Substitutions in a nanobody directed at a HicB family antitoxin

The target was a HicB family antitoxin from a type II toxin-antitoxin system of Paenibacillus.

Target sequence: MDNKYMITIKKWSDDIDGTYFVAKVPELKGCMSDRDTIKEALVNVREAISGYLEVLIESGETIPRPRNDKEIVQLLGEYTKEEIAECYQAVDKLRSIIDQLNKM

Starting nanobody (VHH): QVQLQESGGGLVQAGGSLRLSCAASGTTISRDRMGWYRQAPGKQREWVAGISDKGNTKYADFVKGRFTISRDNAKNTVFLQMNSLKPEDTAVYYCNRNSFSFGEGWGPWGKGTQVTVSS

Modelled complex:
Amino acid sequence: MDNKYMITIKKWSDDIDGTYFVAKVPELKGCMSDRDTIKEALVNVREAISGYLEVLIESGETIPRPRNDKEIVQLLGEYTKEEIAECYQAVDKLRSIIDQLNKM
Amino acid sequence: QVQLQESGGGLVQAGGSLRLSCAASGTTISRDRMGWYRQAPGKQREWVAGISDKGNTKYADFVKGRFTISRDNAKNTVFLQMNSLKPEDTAVYYCNRNSFSFGEGWGPWGKGTQVTVSS
């Protein structure tokens, strides 16, 4: 439950499938998720982190250390107020969202 | 443990058809965007086709209407129907999750399924 790995979220627009959100975990290469909402992408990528770590443990591989002492969610690019509010609902700490907001 | 297994490859003459399958076990893929890639010897892996969780499809330009991606969520499986096959389609074919967009492979790749098209 206490994820310490960083999550980046980028909004993607596709002319066929519309808008969706890609969550990536920089410390865990290849650990990622995409969903139609920021909340769903965050929830799913946290589950992906657990599965990723489980595979590393079972294979005897080194587990990358988190760079931070808490989960930090960084939104890359421009987001609506509604999208930002959705991210707040999915994150334990308000400060992390505000501090990591980026504009394209 | 989530596993994607590609199957349905083989040897086929030019002009022939093959249907590839990508079956998932240990989880449900019905809410995932899925894609097919291929890699010929000495070449970079290239995206072939994608299908969204809503059933929308997208194809690389070289497909030219010859391939059709589809999904059967009840079977937890994604398919690639390949028609009018050409020798240049010879490659190992891979499926992957969260792969609707070109060039964005996610997680470990499976072993793939070999497609060989003879003249």

The site on the target comprised strands bearing W12, Y20, V22, M32, D34 and R35, loops bearing D14, I16, D17, G30 and D36, and a helical stretch including Y52, V55 and L56. Residues are numbered sequentially along each chain, without an antibody numbering scheme. Every structure and outcome below reflects a computational prediction of the interface, not a laboratory measurement. Each trial modified the best design so far, termed the incumbent, and was judged against it. The first incumbent was the starting nanobody, which could not be placed reliably on the target.

Trial 1. The predicted consequence of R33H, in CDR1, was weakened binding. A long, positively charged side chain became a shorter, mostly neutral ring, but neither design had a dependable pose from which to explain the loss.

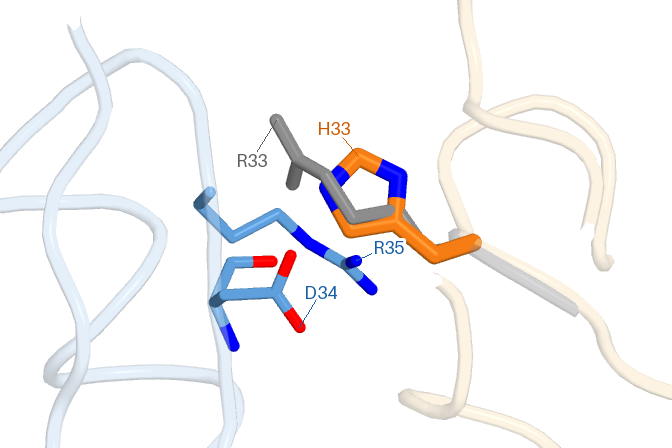
R33H near target D34 and R35, with the old side chain in gray, the new one in orange and target residues in blue. These views use one predicted model apiece and draw its polar contacts as dashes; the description keeps to bonds found in a majority of the models.

Trial 2. Under N98R and W106T, both in CDR3, modelled binding was worse. The pair added a positive charge and removed a large aromatic ring. Placement remained uncertain, and the effects of the two substitutions could not be separated.

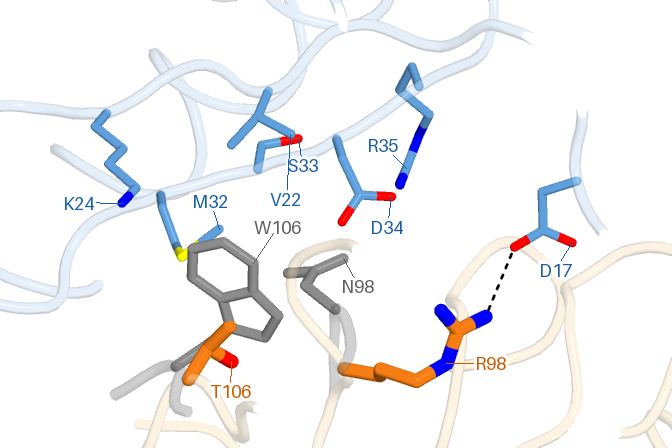
N98R and W106T, with target residues including V22, K24, M32 and D34.

Trial 3. In silico, R33W lowered affinity for the target. Again there were no trustworthy contacts to interpret, although two ring side chains had now fared worse than arginine, suggesting that its charge or flexibility mattered. The starting design remained the incumbent.

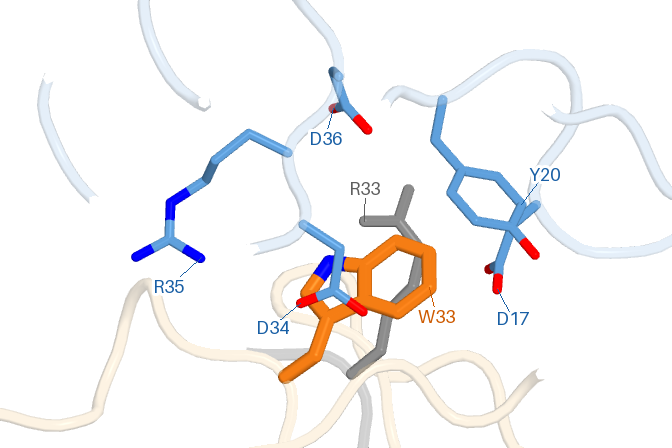
R33W with target D17, Y20, D34, R35 and D36.

Trial 4. It seemed that D53N, in CDR2, left predicted affinity higher. The binder now adopted a defined pose, with N53 just within reach of target D17 and D36. Asparagine resembles aspartate in size but carries no charge, so the gain plausibly came from relieving repulsion beside these acidic residues. D53N was carried forward.

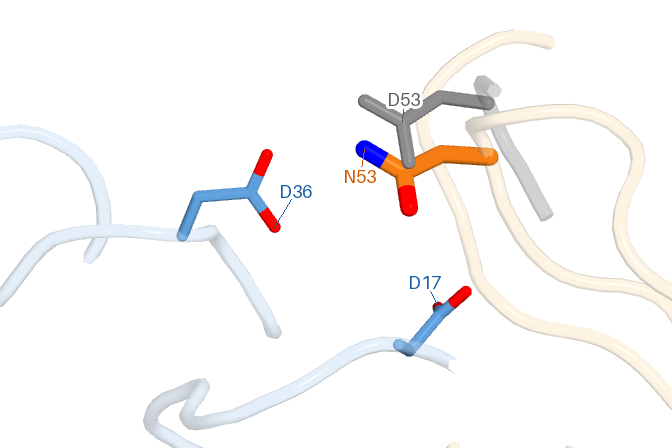
D53N with target D17 and D36.

Trial 5. With R33I and the CDR3 substitution R97Q, computed affinity fell sharply. In the incumbent, binder R33 formed salt bridges with target D17, D34 and D36, lay against Y20 and D34, and made a backbone hydrogen bond to D34. Binder R97 rested on target M32. The variant could not be positioned reliably and was discarded. Loss of the salt bridges was a likely cause, though R97Q may have contributed.

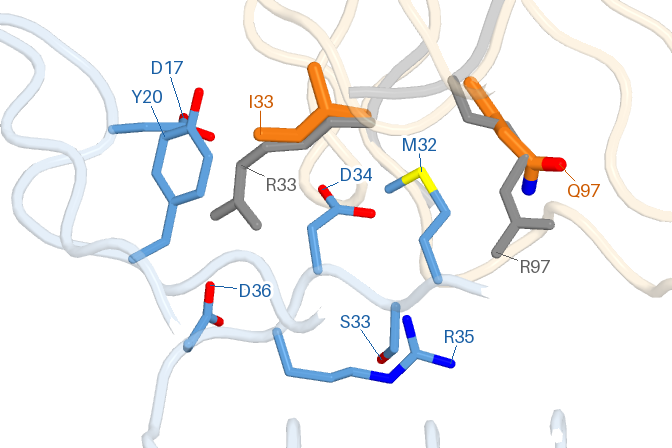
R33I and R97Q, with target residues including D17, Y20, M32, D34 and D36.

Trial 6. The predicted consequence of K54D in CDR2 and G107Y in CDR3 was greatly weakened binding. Binder K54 had hydrogen-bonded to the backbone of target D17, while binder G107 had only grazed target G30. The variant lacked a credible pose. A new negative charge beside an acidic loop may have been repulsive, but the bulk of tyrosine could also have been responsible.

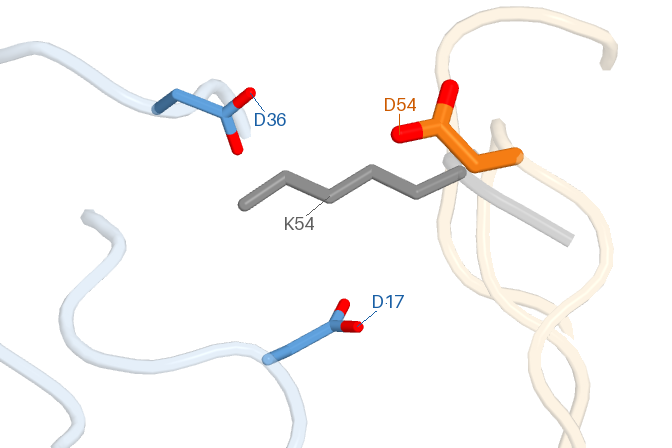
K54D with target D17 and D36.

Trial 7. Under G107W, modelled binding was worse. In place of glycine's faint contact with target G30, the tryptophan lay against target G51 and Y52, and the pose shifted. Binder R33 gained packing against target D17, and binder N56 a hydrogen bond to the backbone of target I16, but binder K58 lost its salt bridge with target D14. Accommodating the ring apparently cost this design more than it returned.

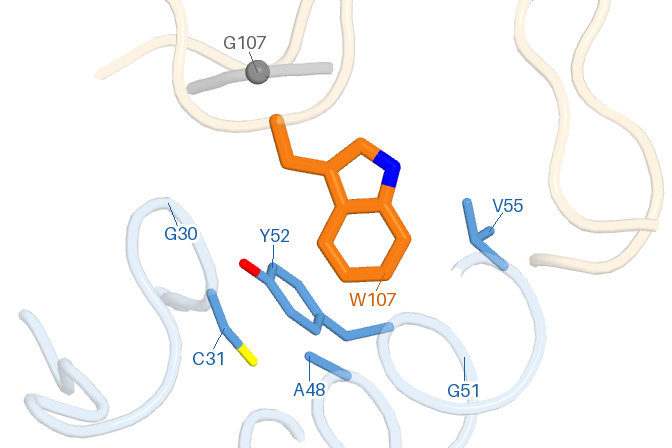
G107W with target residues including G30, G51, Y52 and V55.

Trial 8. In silico, R33M with G107A lowered affinity severely, and no reliable pose remained. Methionine is long and flexible like arginine but cannot form salt bridges with the target's aspartates. The result was consistent with a need for charge at binder position 33, although the alanine introduced near target G30 was not tested alone.

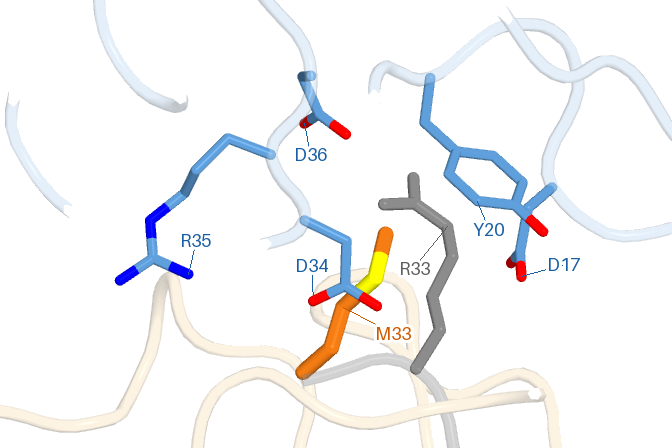
R33M with target D17, Y20, D34, R35 and D36.

Trial 9. It appeared that S99I, in CDR3, left predicted affinity lower. Binder S99 had made no persistent contact with the target, and the variant's placement was uncertain, so the contacts did not explain the decline. The larger, branched side chain may have been hard to fit within this version of the loop.

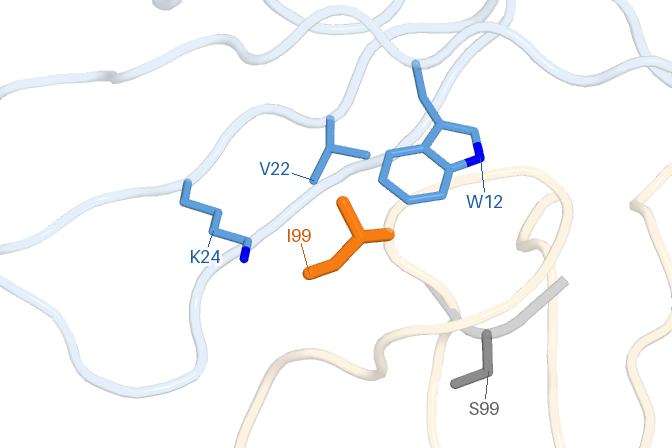
S99I with target W12, V22 and K24.

Trial 10. With P108T, in CDR3, computed affinity stayed about where it was. The proline had only brushed target K29 and G30, and the threonine made no lasting contact, suggesting that the position contributed little in this design. The incumbent, still carrying only D53N, was retained.

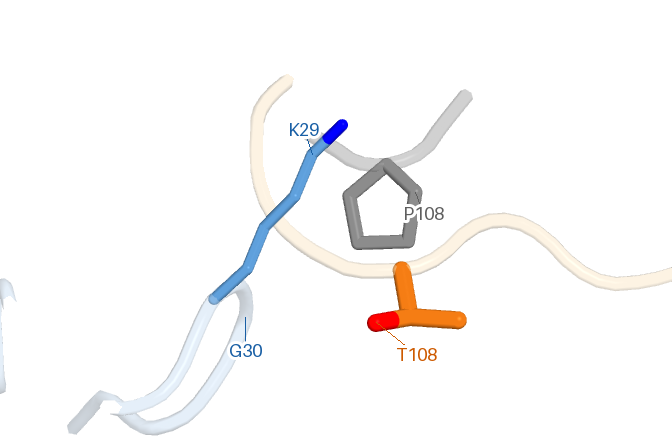
P108T with target K29 and G30.

Trial 11. The predicted consequence of R31K in CDR1 and W106A in CDR3 was strengthened binding. Binder R31 had made a backbone hydrogen bond to target R35 but also brought two positive charges close together, whereas K31 touched that residue only lightly. At binder position 106, alanine preserved the packing against target M32 with far less bulk. Reduced repulsion, reduced crowding or both could account for the gain, and both substitutions were kept.

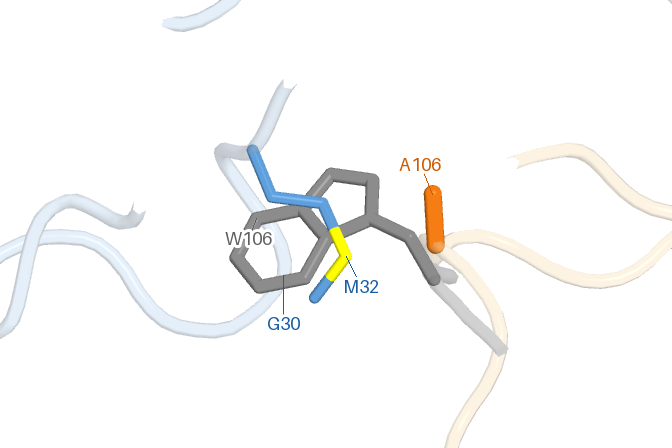
W106A with target G30 and M32.

Trial 12. Under G107W, applied to the new incumbent, modelled binding was better. Where glycine had merely skimmed target G30, binder W107 formed a backbone-to-backbone hydrogen bond with it and nestled against target G30, Y52, V55 and L56, a largely hydrophobic surface suited to an indole ring. Only R31K and W106A distinguished this variant from that of trial 7, and removal of the neighbouring tryptophan had plausibly made room for the new one. G107W was carried forward.

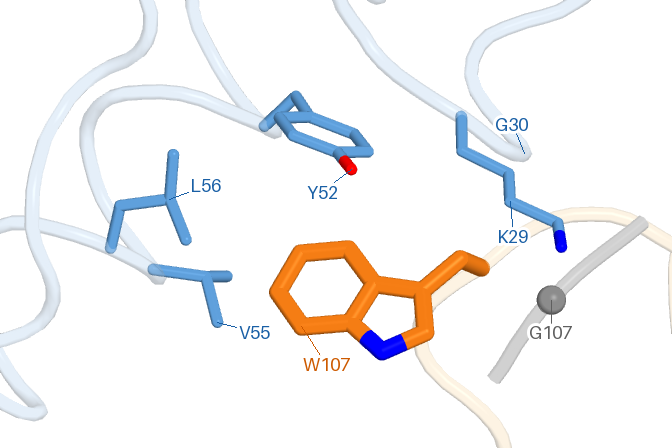
G107W with target K29, G30, Y52, V55 and L56.

Trial 13. In silico, R33D lowered affinity drastically. The arginine had bridged to target D17, D34 and D36 and leaned on Y20 and D34, and with aspartate in its place the binder had no dependable pose. Charge reversal presumably turned attraction into repulsion. This single substitution reinforced the inference that the acidic cluster favored a long, positive side chain.

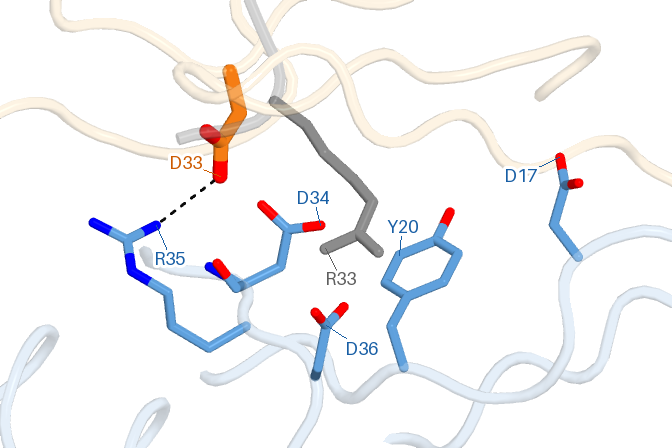
R33D with target D17, Y20, D34, R35 and D36.

Trial 14. It seemed that S99I, made on the current incumbent, left predicted affinity lower. Unlike serine, the isoleucine reached target V22, M32 and D34. Binder N56 also gained a hydrogen bond to the backbone of target I16, and binder E104 came to rest on target M32. However, binder K58 lost its salt bridges with target D14 and D15, and binder R33 its packing against target D34. These losses apparently outweighed the new contacts, and the variant was set aside.

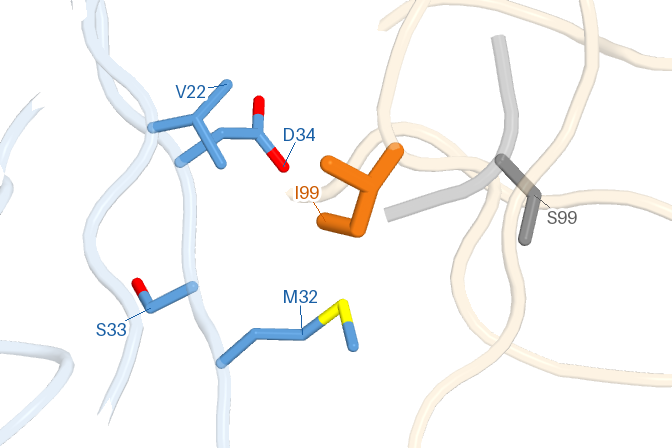
S99I with target V22, M32, S33 and D34.

Trial 15. With S99I and F102S together in CDR3, computed affinity rose. Binder F102 had lain against target W12, which S102 scarcely reached. Binder I99, in place of a serine with no stable contact, now met target W12, V22 and M32. Binder F100 and S101 gained packing against target I16 and W12, respectively, and binder N56 hydrogen-bonded to the backbone of target I16. Binder K58 lost its salt bridge to target D15 but kept that to D14, while binder N98 lost contact with target M32 and S33. Comparison with trial 14 showed that F102S helped when I99 was present, perhaps by giving the isoleucine access to target W12. Both substitutions were kept.

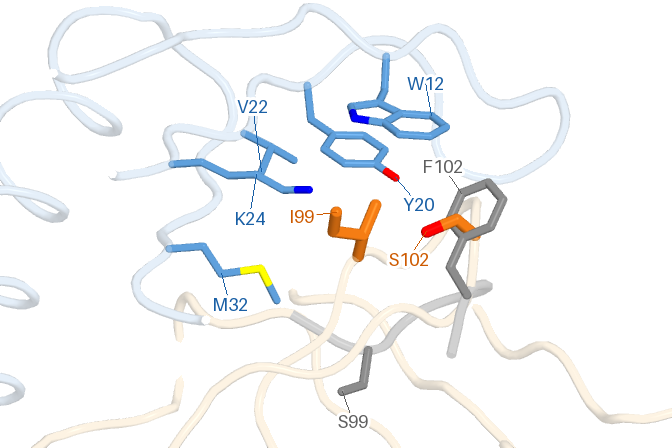
S99I and F102S with target W12, Y20, V22, K24 and M32.

Trial 16. The predicted consequence of S101A, in CDR3, was weakened binding. Alanine retained the packing against target W12 and the backbone hydrogen bond to target Y20, but lost the side-chain hydrogen bonds to target D14 and Y20. The missing hydroxyl was the likeliest explanation, and serine was retained.

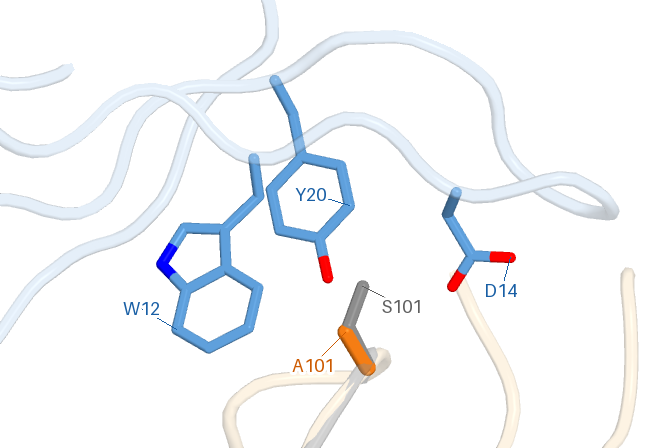
S101A with target W12, D14 and Y20.

The best design overall came from trial 15 and carried R31K, D53N, S99I, F102S, W106A and G107W. Its interface was modelled with confidence, and its predicted binding was far better than that of the starting nanobody.

Final sequence: QVQLQESGGGLVQAGGSLRLSCAASGTTISKDRMGWYRQAPGKQREWVAGISNKGNTKYADFVKGRFTISRDNAKNTVFLQMNSLKPEDTAVYYCNRNIFSSGEGAWPWGKGTQVTVSS

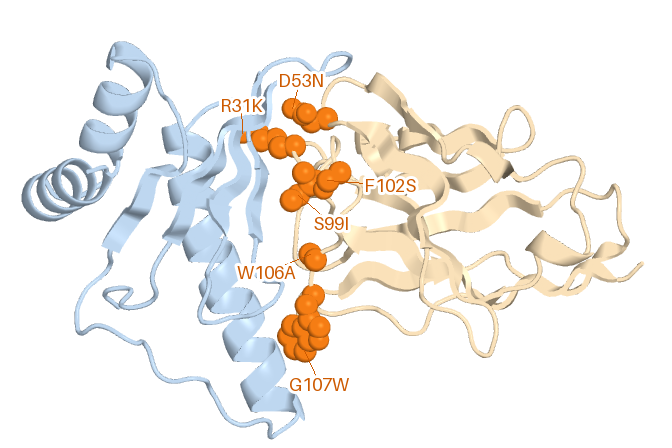
The final complex, with the target in pale blue, the binder in pale orange and side chains that differ from the start as orange spheres.

Taken together, the predictions favored a binder that complemented the target's acidic cluster of D17, D34 and D36. Arginine at binder position 33 was central, and every variant that replaced it fared worse. Nearby, neutral N53 was preferred to aspartate and ultimately hydrogen-bonded to target D36. Binder S52, K54, N56 and K58 engaged the target loop from D14 to D17, and position 101 favored a serine whose hydroxyl reached target D14 and Y20.

On the hydrophobic surfaces, the predictions favored isoleucine at binder position 99 against target W12, V22 and M32, and tryptophan at binder position 107 against target Y52, V55 and L56. Each helped only in designs where a nearby binder aromatic had been made small, at positions 102 and 106, respectively. They disfavored removing the charge of binder R33 or the hydroxyl of S101, placing acidic side chains beside the target's aspartates, and adding bulk to CDR3 while its large neighbours remained.